The target is the UPF0102 protein A3738_15885 from an unclassified Oleiphilus, and the sequence used may cover only one domain of it. The site is a largely hydrophobic patch where a helix meets a neighboring strand, bordered by the loop that joins them and by the C-terminal tail. The binder is a nanobody, numbered sequentially along its chain rather than by an antibody scheme. All structures and binding effects described here were computed, not measured.

Target sequence: MNNKGTKYERLAEKHLLKNGLKLIARNYSCRLGEIDLIMRDHHAIVFVEVRYRKTDTFGSAQESINNPKQAKLVKTALLYMQQHKLFDSTCRFDTVTFDTHECKQPINWIKSAFGAH

Starting nanobody: EVQLQASGGGLVQPGGSLRLSCAASGIPVNLLDMSWYRQAPGKQREVVATITFPGNINYQDSVEGRFTISRDMAKNTVYLQMNSLKPEDTAVYFCNAEDYLRDDVQYWGQGTQVTVSS

Here is the predicted structure of the unmutated complex.
């Protein structure tokens, strides 16, 4: 499990770097939660959730904008911005999902996959 | 403690413009969801425009294209530029902030009167 998650986080990072984002941090953790990747896209701080998807069942659960995991990620991101005094930055929440049913590079990067709230 | 101070209301003719300001203190505005609400006499308070902490913007249908919400992080202030004002825009306008780090607590500024009459 951890080796698989680390593999997909590394692949997501490489993909985002190739598309012009800059790495800020990996695997940020605090008492409120965890963030897989923190990147910069010009003026925005990008908080990235990396997903490995085996079935559509997990995709359907992720589509809920009110799920507890999304709320936890939002609070973790806000704490990160407060602690690092990122008061002049915008931000966004991206997902990078890997789908094993794709025969090539099954990377689905969704920018602004959910808004605040 | 978070405090919001709304200003910029006034009396204007139909078709005119006003710019409302909401100065925040106690927390940077880019860590808050900021909204403008309005309340006309005898009506319920309704949301007019929102800028979320990441920067996503939403408008009430009746004002979209005429009103613009924005923020200035250096001044810690949120604005509502109101163009092409109509008599039905007459209301007390309130700014609102929601703080997700403090259990989704909301803060309200004092209202500022906007009156559009010929």
């Amino acid at each position: 499990m951890n080796n698989k998650g680390t593999k997909y986080e590394r692949l997501a990072e490489k993909h985002l770097l190739k598309n012009g984002l800059k790495l800020i941090a990996r695997n940020y953790s605090c008492r409120l939660g965890e963030i897989d990747l923190i990147m910069r896209d010009h003026h925005a701080i990008v908080f990235v959730e990396v997903r490995y998807r085996k079935t559509d069942t997990f995709g359907s659960a992720q589509e809920s904008i009110n799920n507890p995991k999304q709320a936890k990620l939002v609070k973790t991101a806000l704490l990160y911005m407060q602690q690092h005094k990122l008061f002049d930055s915008t931000c966004r929440f991206d997902t990078v999902t890997f789908d094993t049913h794709e025969c090539k590079q099954p990377i689905n990067w969704i920018k602004s996959a959910f808004g605040a709230h | 403690e978070v405090q919001l101070q709304a200003s910029g209301g006034g009396l204007v003719q139909p078709g005119g413009s006003l710019r409302l300001s909401c100065a925040a203190s106690g927390i940077p505005v880019n860590l808050l969801d900021m909204s403008w609400y309005r309340q006309a006499p005898g009506k319920q308070r309704e949301v007019v425009a929102t800028i979320t902490f990441p920067g996503n913007i939403n408008y009430q249908d009746s004002v979209e294209g005429r009103f613009t919400i924005s923020r200035d992080m250096a001044k810690n202030t949120v604005y509502l530029q109101m163009n092409s004002l109509k008599p039905e825009d007459t209301a007390v306008y309130f700014c609102n902030a929601e703080d997700y780090l403090r259990d989704d607590v909301q803060y309200w500024g004092q209202g500022t009167q906007v009156t559009v009459s010929s």

In the starting model, the binder's CDR1 lay along the end of the helix and the following loop. P28 and N30 touched the target's F87, N30 also hydrogen-bonded to the loop backbone, and L31 sat against the target's L78, M81, Q82 and F87. From CDR2, F53 spanned the helix, strand and tail, with P54 beside it. CDR3 brought Y100 to the target's L78 and H117, and L101 to its K75, L78 and L79. The binder's framework residue M73 rested on the target's D88 and S89.

Each trial was built on and compared with the template, meaning the best design up to that point.

## Trial 1: L31F

The predicted effect of L31F in CDR1 was strongly negative. The leucine had nestled among the target's L78, M81, Q82 and F87, whereas the phenylalanine variant could not be placed reliably on the target. Both side chains are hydrophobic, so the likely problem was shape: a rigid ring needs more room than a branched aliphatic chain.

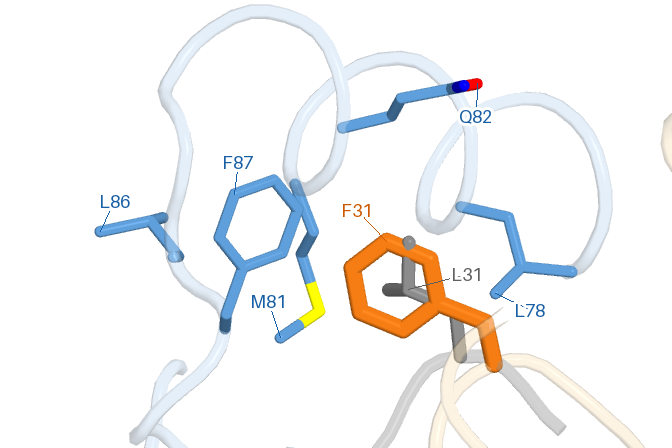
L31F beside target residues L78, M81, Q82, L86 and F87, with the old side chain in gray, the new one in orange and the target's residues in blue. These views use one predicted model apiece and draw its polar contacts as dashes; a bond that most other predictions lack is treated as absent in the text.

## Trial 2: V29I

V29I, also in CDR1, came out ahead in the prediction and became the template. Neither valine nor isoleucine made a lasting contact with the target. Elsewhere, the binder's P54 gained a contact with the target's F93, while its Y100 lost both its hydrogen bond and its packing with the target's H117. The extra carbon may have adjusted how CDR1 sat, but the contacts offered no clear explanation.

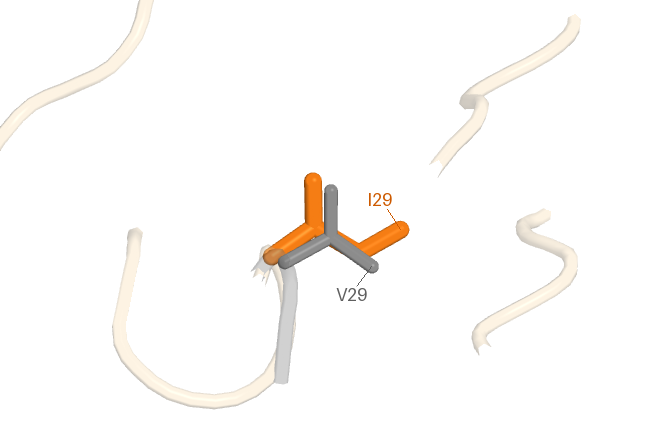
V29I, with no target residue near enough to be drawn.

## Trial 3: P28Y+N30F

The CDR1 pair P28Y+N30F was predicted to destabilize the complex severely. Both original residues had touched the target's F87, and in this template N30 hydrogen-bonded to the backbone of the target's L86, F87 and S89. With two aromatics there, no dependable binding mode emerged. Phenylalanine cannot replace an amide's hydrogen bonds, and removing proline may have loosened the loop, but the two effects could not be separated.

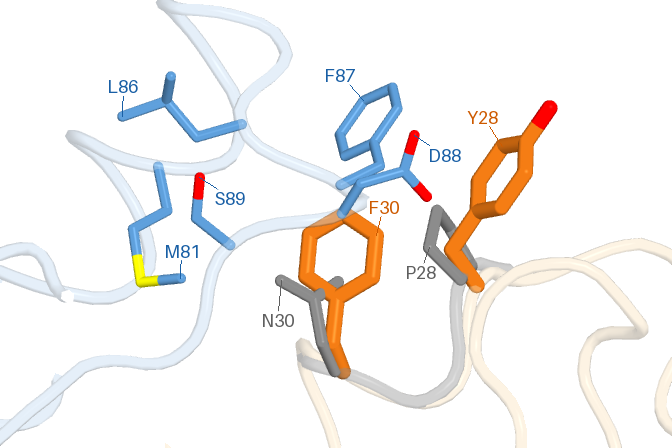
P28Y+N30F laid onto the template's pose, near target residues M81, L86, F87, D88 and S89.

## Trial 4: L101V

The L101V variant in CDR3 was expected to be a much weaker binder. Leucine had lain along the target helix against K75, L78 and L79, and with valine the position of the nanobody became uncertain. Valine is shorter and branches next to the backbone, so it probably could not cover the same surface.

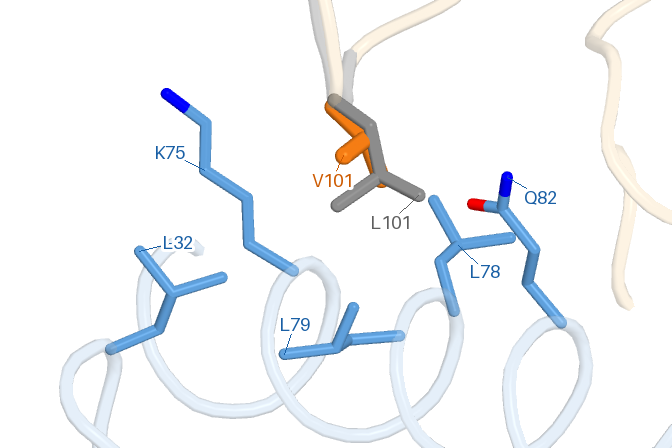
L101V with target residues L32, K75, L78, L79 and Q82.

## Trial 5: N30E

N30E was computed to be highly unfavorable. The asparagine's hydrogen bonds to the target's loop backbone gave way to a model with no trustworthy interface. Glutamate is longer and has no side-chain donor for backbone carbonyls, and its negative charge may also have been unwelcome near the target's D88.

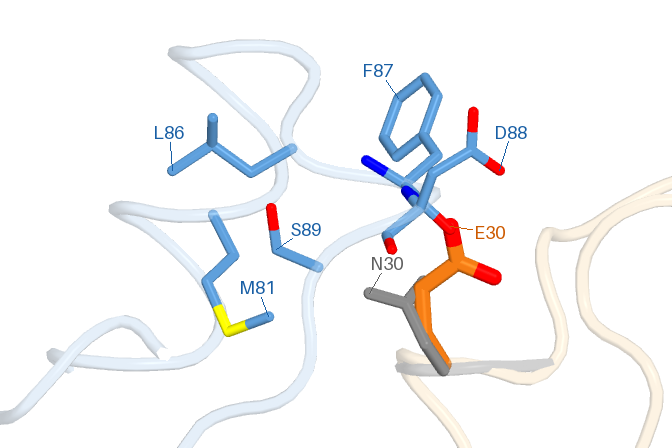
N30E laid onto the template's pose, beside target residues M81, L86, F87, D88 and S89.

## Trial 6: D33E

D33E, at the end of CDR1, came out behind in the prediction. The aspartate had only grazed the target's A116, and the glutamate kept no persistent contact. The charge was unchanged, which suggests that the extra length was the liability, although losing so faint a contact hardly accounts for the result.

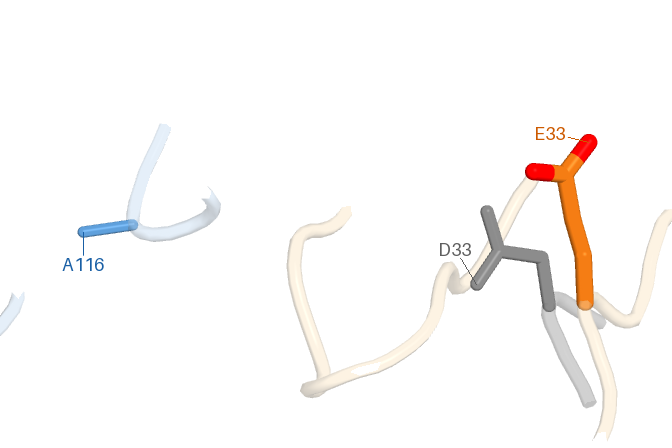
D33E near target residue A116.

## Trial 7: N58F

N58F in CDR2 left predicted binding essentially unchanged, and the template was kept. Neither side chain engaged the target consistently. An added aromatic ring has little to offer unless it finds a surface to bury itself against.

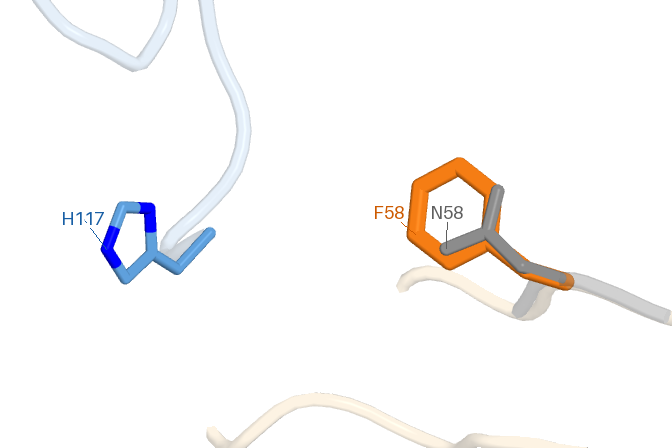
N58F near target residue H117.

## Trial 8: L101Y

With L101Y, the design fell far behind in the prediction. Leucine's contacts with the target's K75, L78 and L79 were lost along with any convincing placement of the binder. Since both the smaller valine and the larger tyrosine had fared badly, this stretch of helix appeared to select for a particular size and shape.

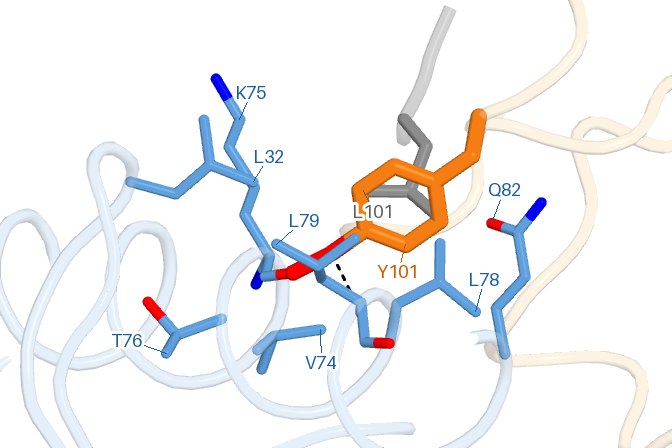
L101Y with target residues L32, V74, K75, T76, L78, L79 and Q82.

## Trial 9: N30M

For N30M, the predicted effect was sharply negative, and the complex could not be modelled with confidence. Methionine might in principle lean on the target's F87 as asparagine had, but it cannot reproduce the amide's bonds to the loop backbone. Taken with N30E, this suggested that the position needed a short side chain able to donate hydrogen bonds.

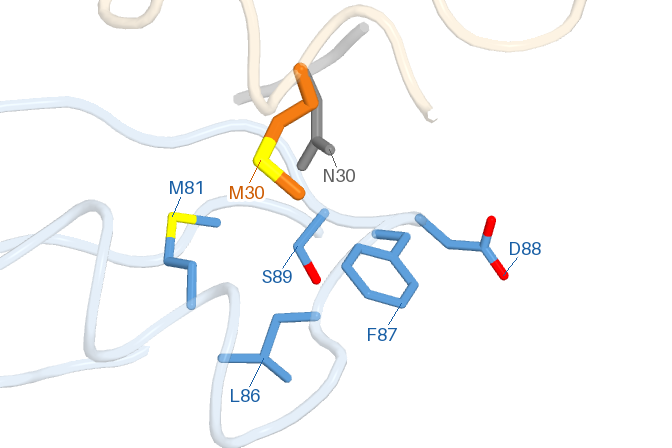
N30M beside target residues M81, L86, F87, D88 and S89.

## Trial 10: T52N

The CDR2 substitution T52N was computed to be about neutral and was not carried forward. Threonine had brushed the target's A116, while asparagine formed a hydrogen bond to the backbone of the target's G115. A new bond at an exposed edge may gain little, because it merely replaces one with water.

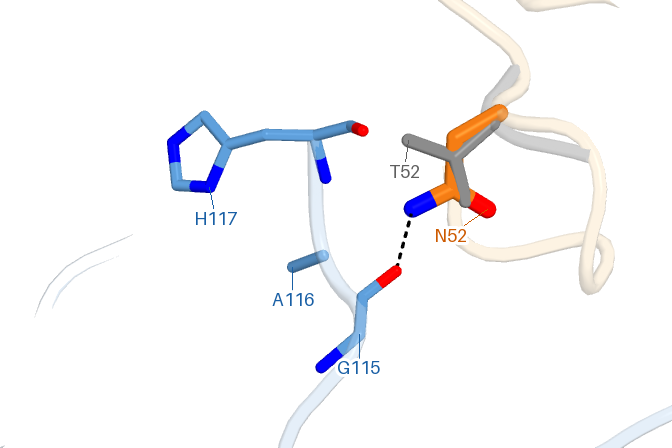
T52N with target residues G115, A116 and H117.

## Trial 11: N30D+L101Y

N30D+L101Y was predicted to destabilize the complex greatly. Neither N30's bonds to the target loop nor L101's contacts with the helix had a reliable counterpart in the new model. Aspartate keeps asparagine's size while losing its donor group, but L101Y had been very damaging alone, so the trial said little about N30D itself.

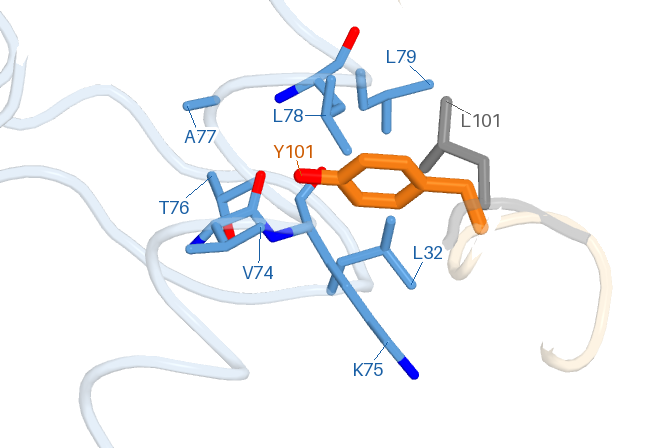
L101Y from the double variant, laid onto the template's pose, with target residues L32, V74, K75, T76, A77, L78 and L79.

## Trial 12: D104I

D104I in CDR3 made no appreciable difference to predicted binding, so the template stayed. The aspartate had been in marginal contact with the target's K75, and isoleucine made no regular contact at all. The binder's neighboring D103 formed a salt bridge with K75 instead, which may have offset the loss of the nearby charge.

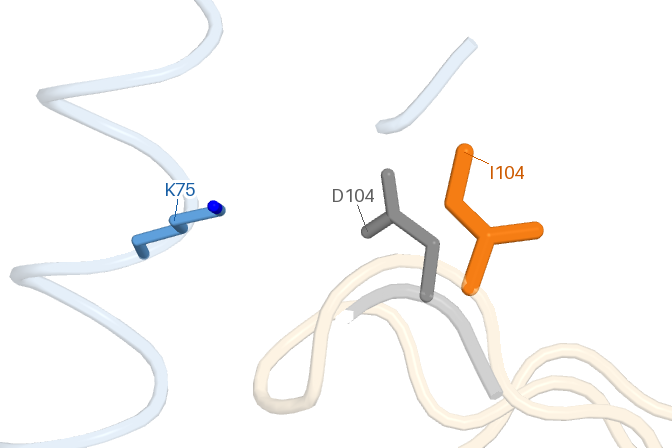
D104I near target residue K75.

## Trial 13: L32V+N56R

L32V+N56R, in CDR1 and CDR2 respectively, was computed to be favorable, and both substitutions joined V29I in the template. The binder's residue 32 had no stable target contact before or after. At position 56, a glancing contact with the target's G115 and A116 became an equally light one with S112 and F114, consistent with arginine's longer reach. The target's A116 also lost its contact with the binder's P54 and gained one with Y100. These small shifts did not clearly explain the gain, and neither substitution was tested alone.

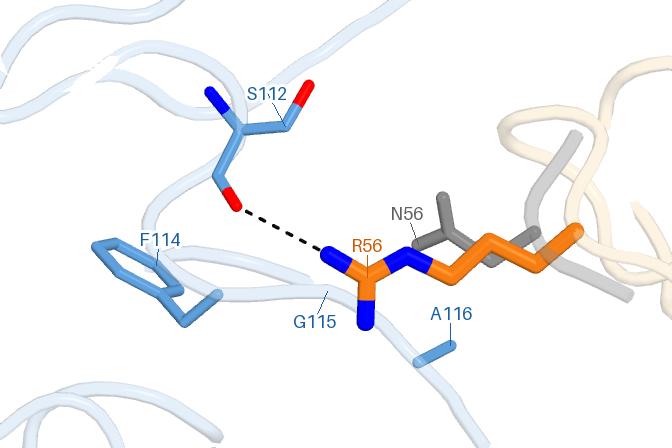
N56R with target residues S112, F114, G115 and A116.

## Trial 14: L101M

L101M was expected to give a weaker binder, though the loss was milder than with valine or tyrosine. Methionine stayed against the target's L78 and L79 but no longer touched K75. Its flexible chain is close to leucine in volume, which may have let it preserve the binding mode while fitting the helix less snugly.

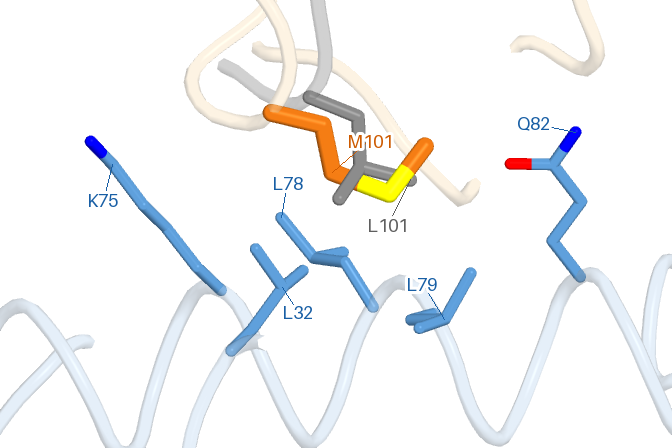
L101M with target residues L32, K75, L78, L79 and Q82.

## Trial 15: P54T

The predicted effect of P54T in CDR2 was positive, and this variant became the template. Proline had rested against the target's C91. Threonine kept that contact, added one with F93 and made a backbone hydrogen bond to the target's T90. Replacing proline frees a backbone NH and relaxes the loop, either of which could have helped CDR2 settle against the strand. The binder's L101 lost its contact with the target's K75, so that contact seemed dispensable.

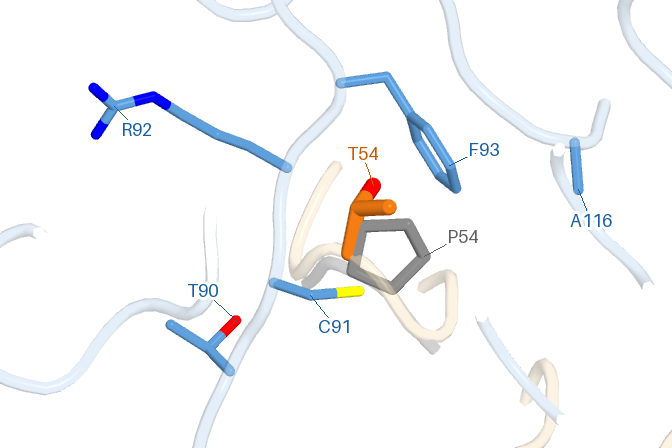
P54T with target residues T90, C91, R92, F93 and A116.

## Trial 16: F53R+Y100N

F53R+Y100N, spanning CDR2 and CDR3, came out far behind in the prediction. F53 had been surrounded by the target's V74, L78, C91, F93 and A116, and Y100 had covered L78 and A116. Without the two rings, no well-defined complex was obtained. A charged side chain and a small polar one are probably poor partners for so nonpolar a surface, although each one's share of the loss was unknown.

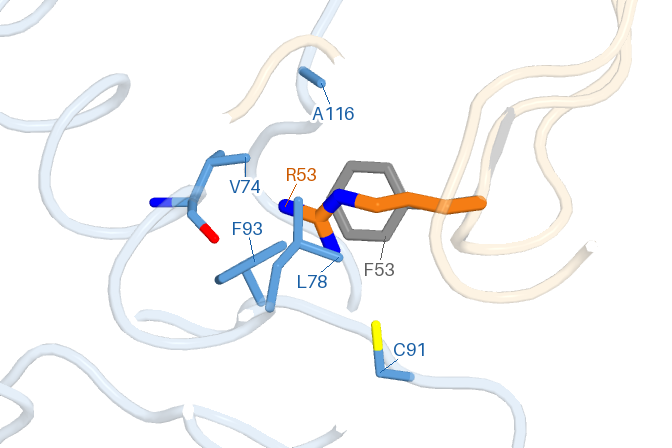
F53R from the double variant, laid onto the template's pose, with target residues V74, L78, C91, F93 and A116.

## Trial 17: T54L+L101F

The combination T54L+L101F was computed to be very unfavorable. T54 had engaged the target's T90, C91 and F93, and L101 its L78 and L79, but the variant had no credible docked arrangement. Phenylalanine at 101 may have suffered the same mismatch as tyrosine, and leucine may have crowded the strand. The trial could not distinguish these possibilities.

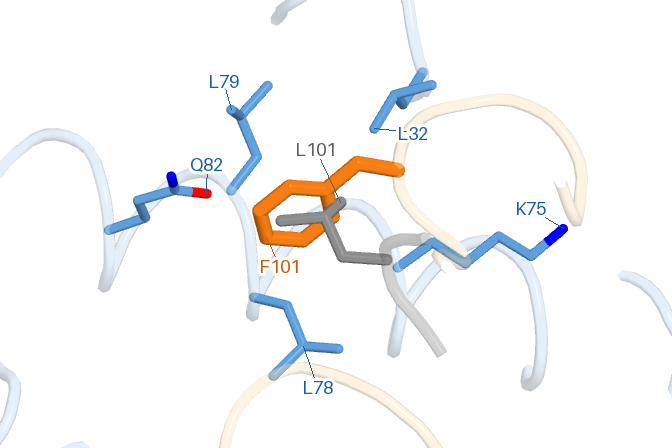
L101F with target residues L32, K75, L78, L79 and Q82.

## The final design

The best design overall was the template from trial 15, carrying V29I+L32V+P54T+N56R, and it was expected to be a much stronger binder than the starting nanobody.

Final nanobody: EVQLQASGGGLVQPGGSLRLSCAASGIPINLVDMSWYRQAPGKQREVVATITFTGRINYQDSVEGRFTISRDMAKNTVYLQMNSLKPEDTAVYFCNAEDYLRDDVQYWGQGTQVTVSS

Its interface was modelled with confidence and retained the main contacts of the binder's P28, N30, L31 and F53. T54 lay against the target's strand, M73 touched the target's T90 as well as D88 and S89, and R102 hydrogen-bonded to the target's Q82.

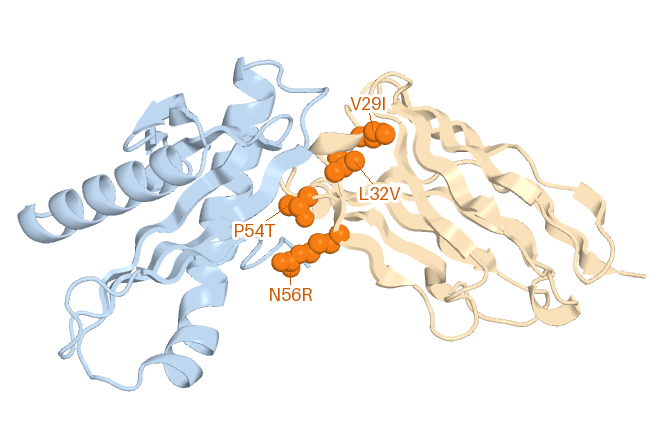
The whole final complex, with the target in pale blue, the binder in pale orange and the side chains that differ from the start as orange spheres.

## What the target wants from a binder

The predictions favor a closely fitted hydrophobic cover around the target's L78, flanked by hydrogen bonds to its loop and strand. On the binder, that means leucine at 31 for the surface formed by the target's L78, M81, Q82 and F87, and leucine at 101 for its L78 and L79. Aromatics at 53 and 100 suit the nonpolar area between helix, strand and tail, though they were only tested together. Asparagine is favored at 30, facing the loop backbone, and threonine at 54, next to the target's T90, C91 and F93.

Isoleucine at 29 and the pairing of valine at 32 with arginine at 56 are also favored, despite little direct contact, while the substitutions tried at 52, 58 and 104 made little difference. The predictions argue against a bulky ring at 31 or 101, valine or methionine at 101, a side chain without a hydrogen-bond donor at 30, glutamate at 33, and polar replacements for both central aromatics at once.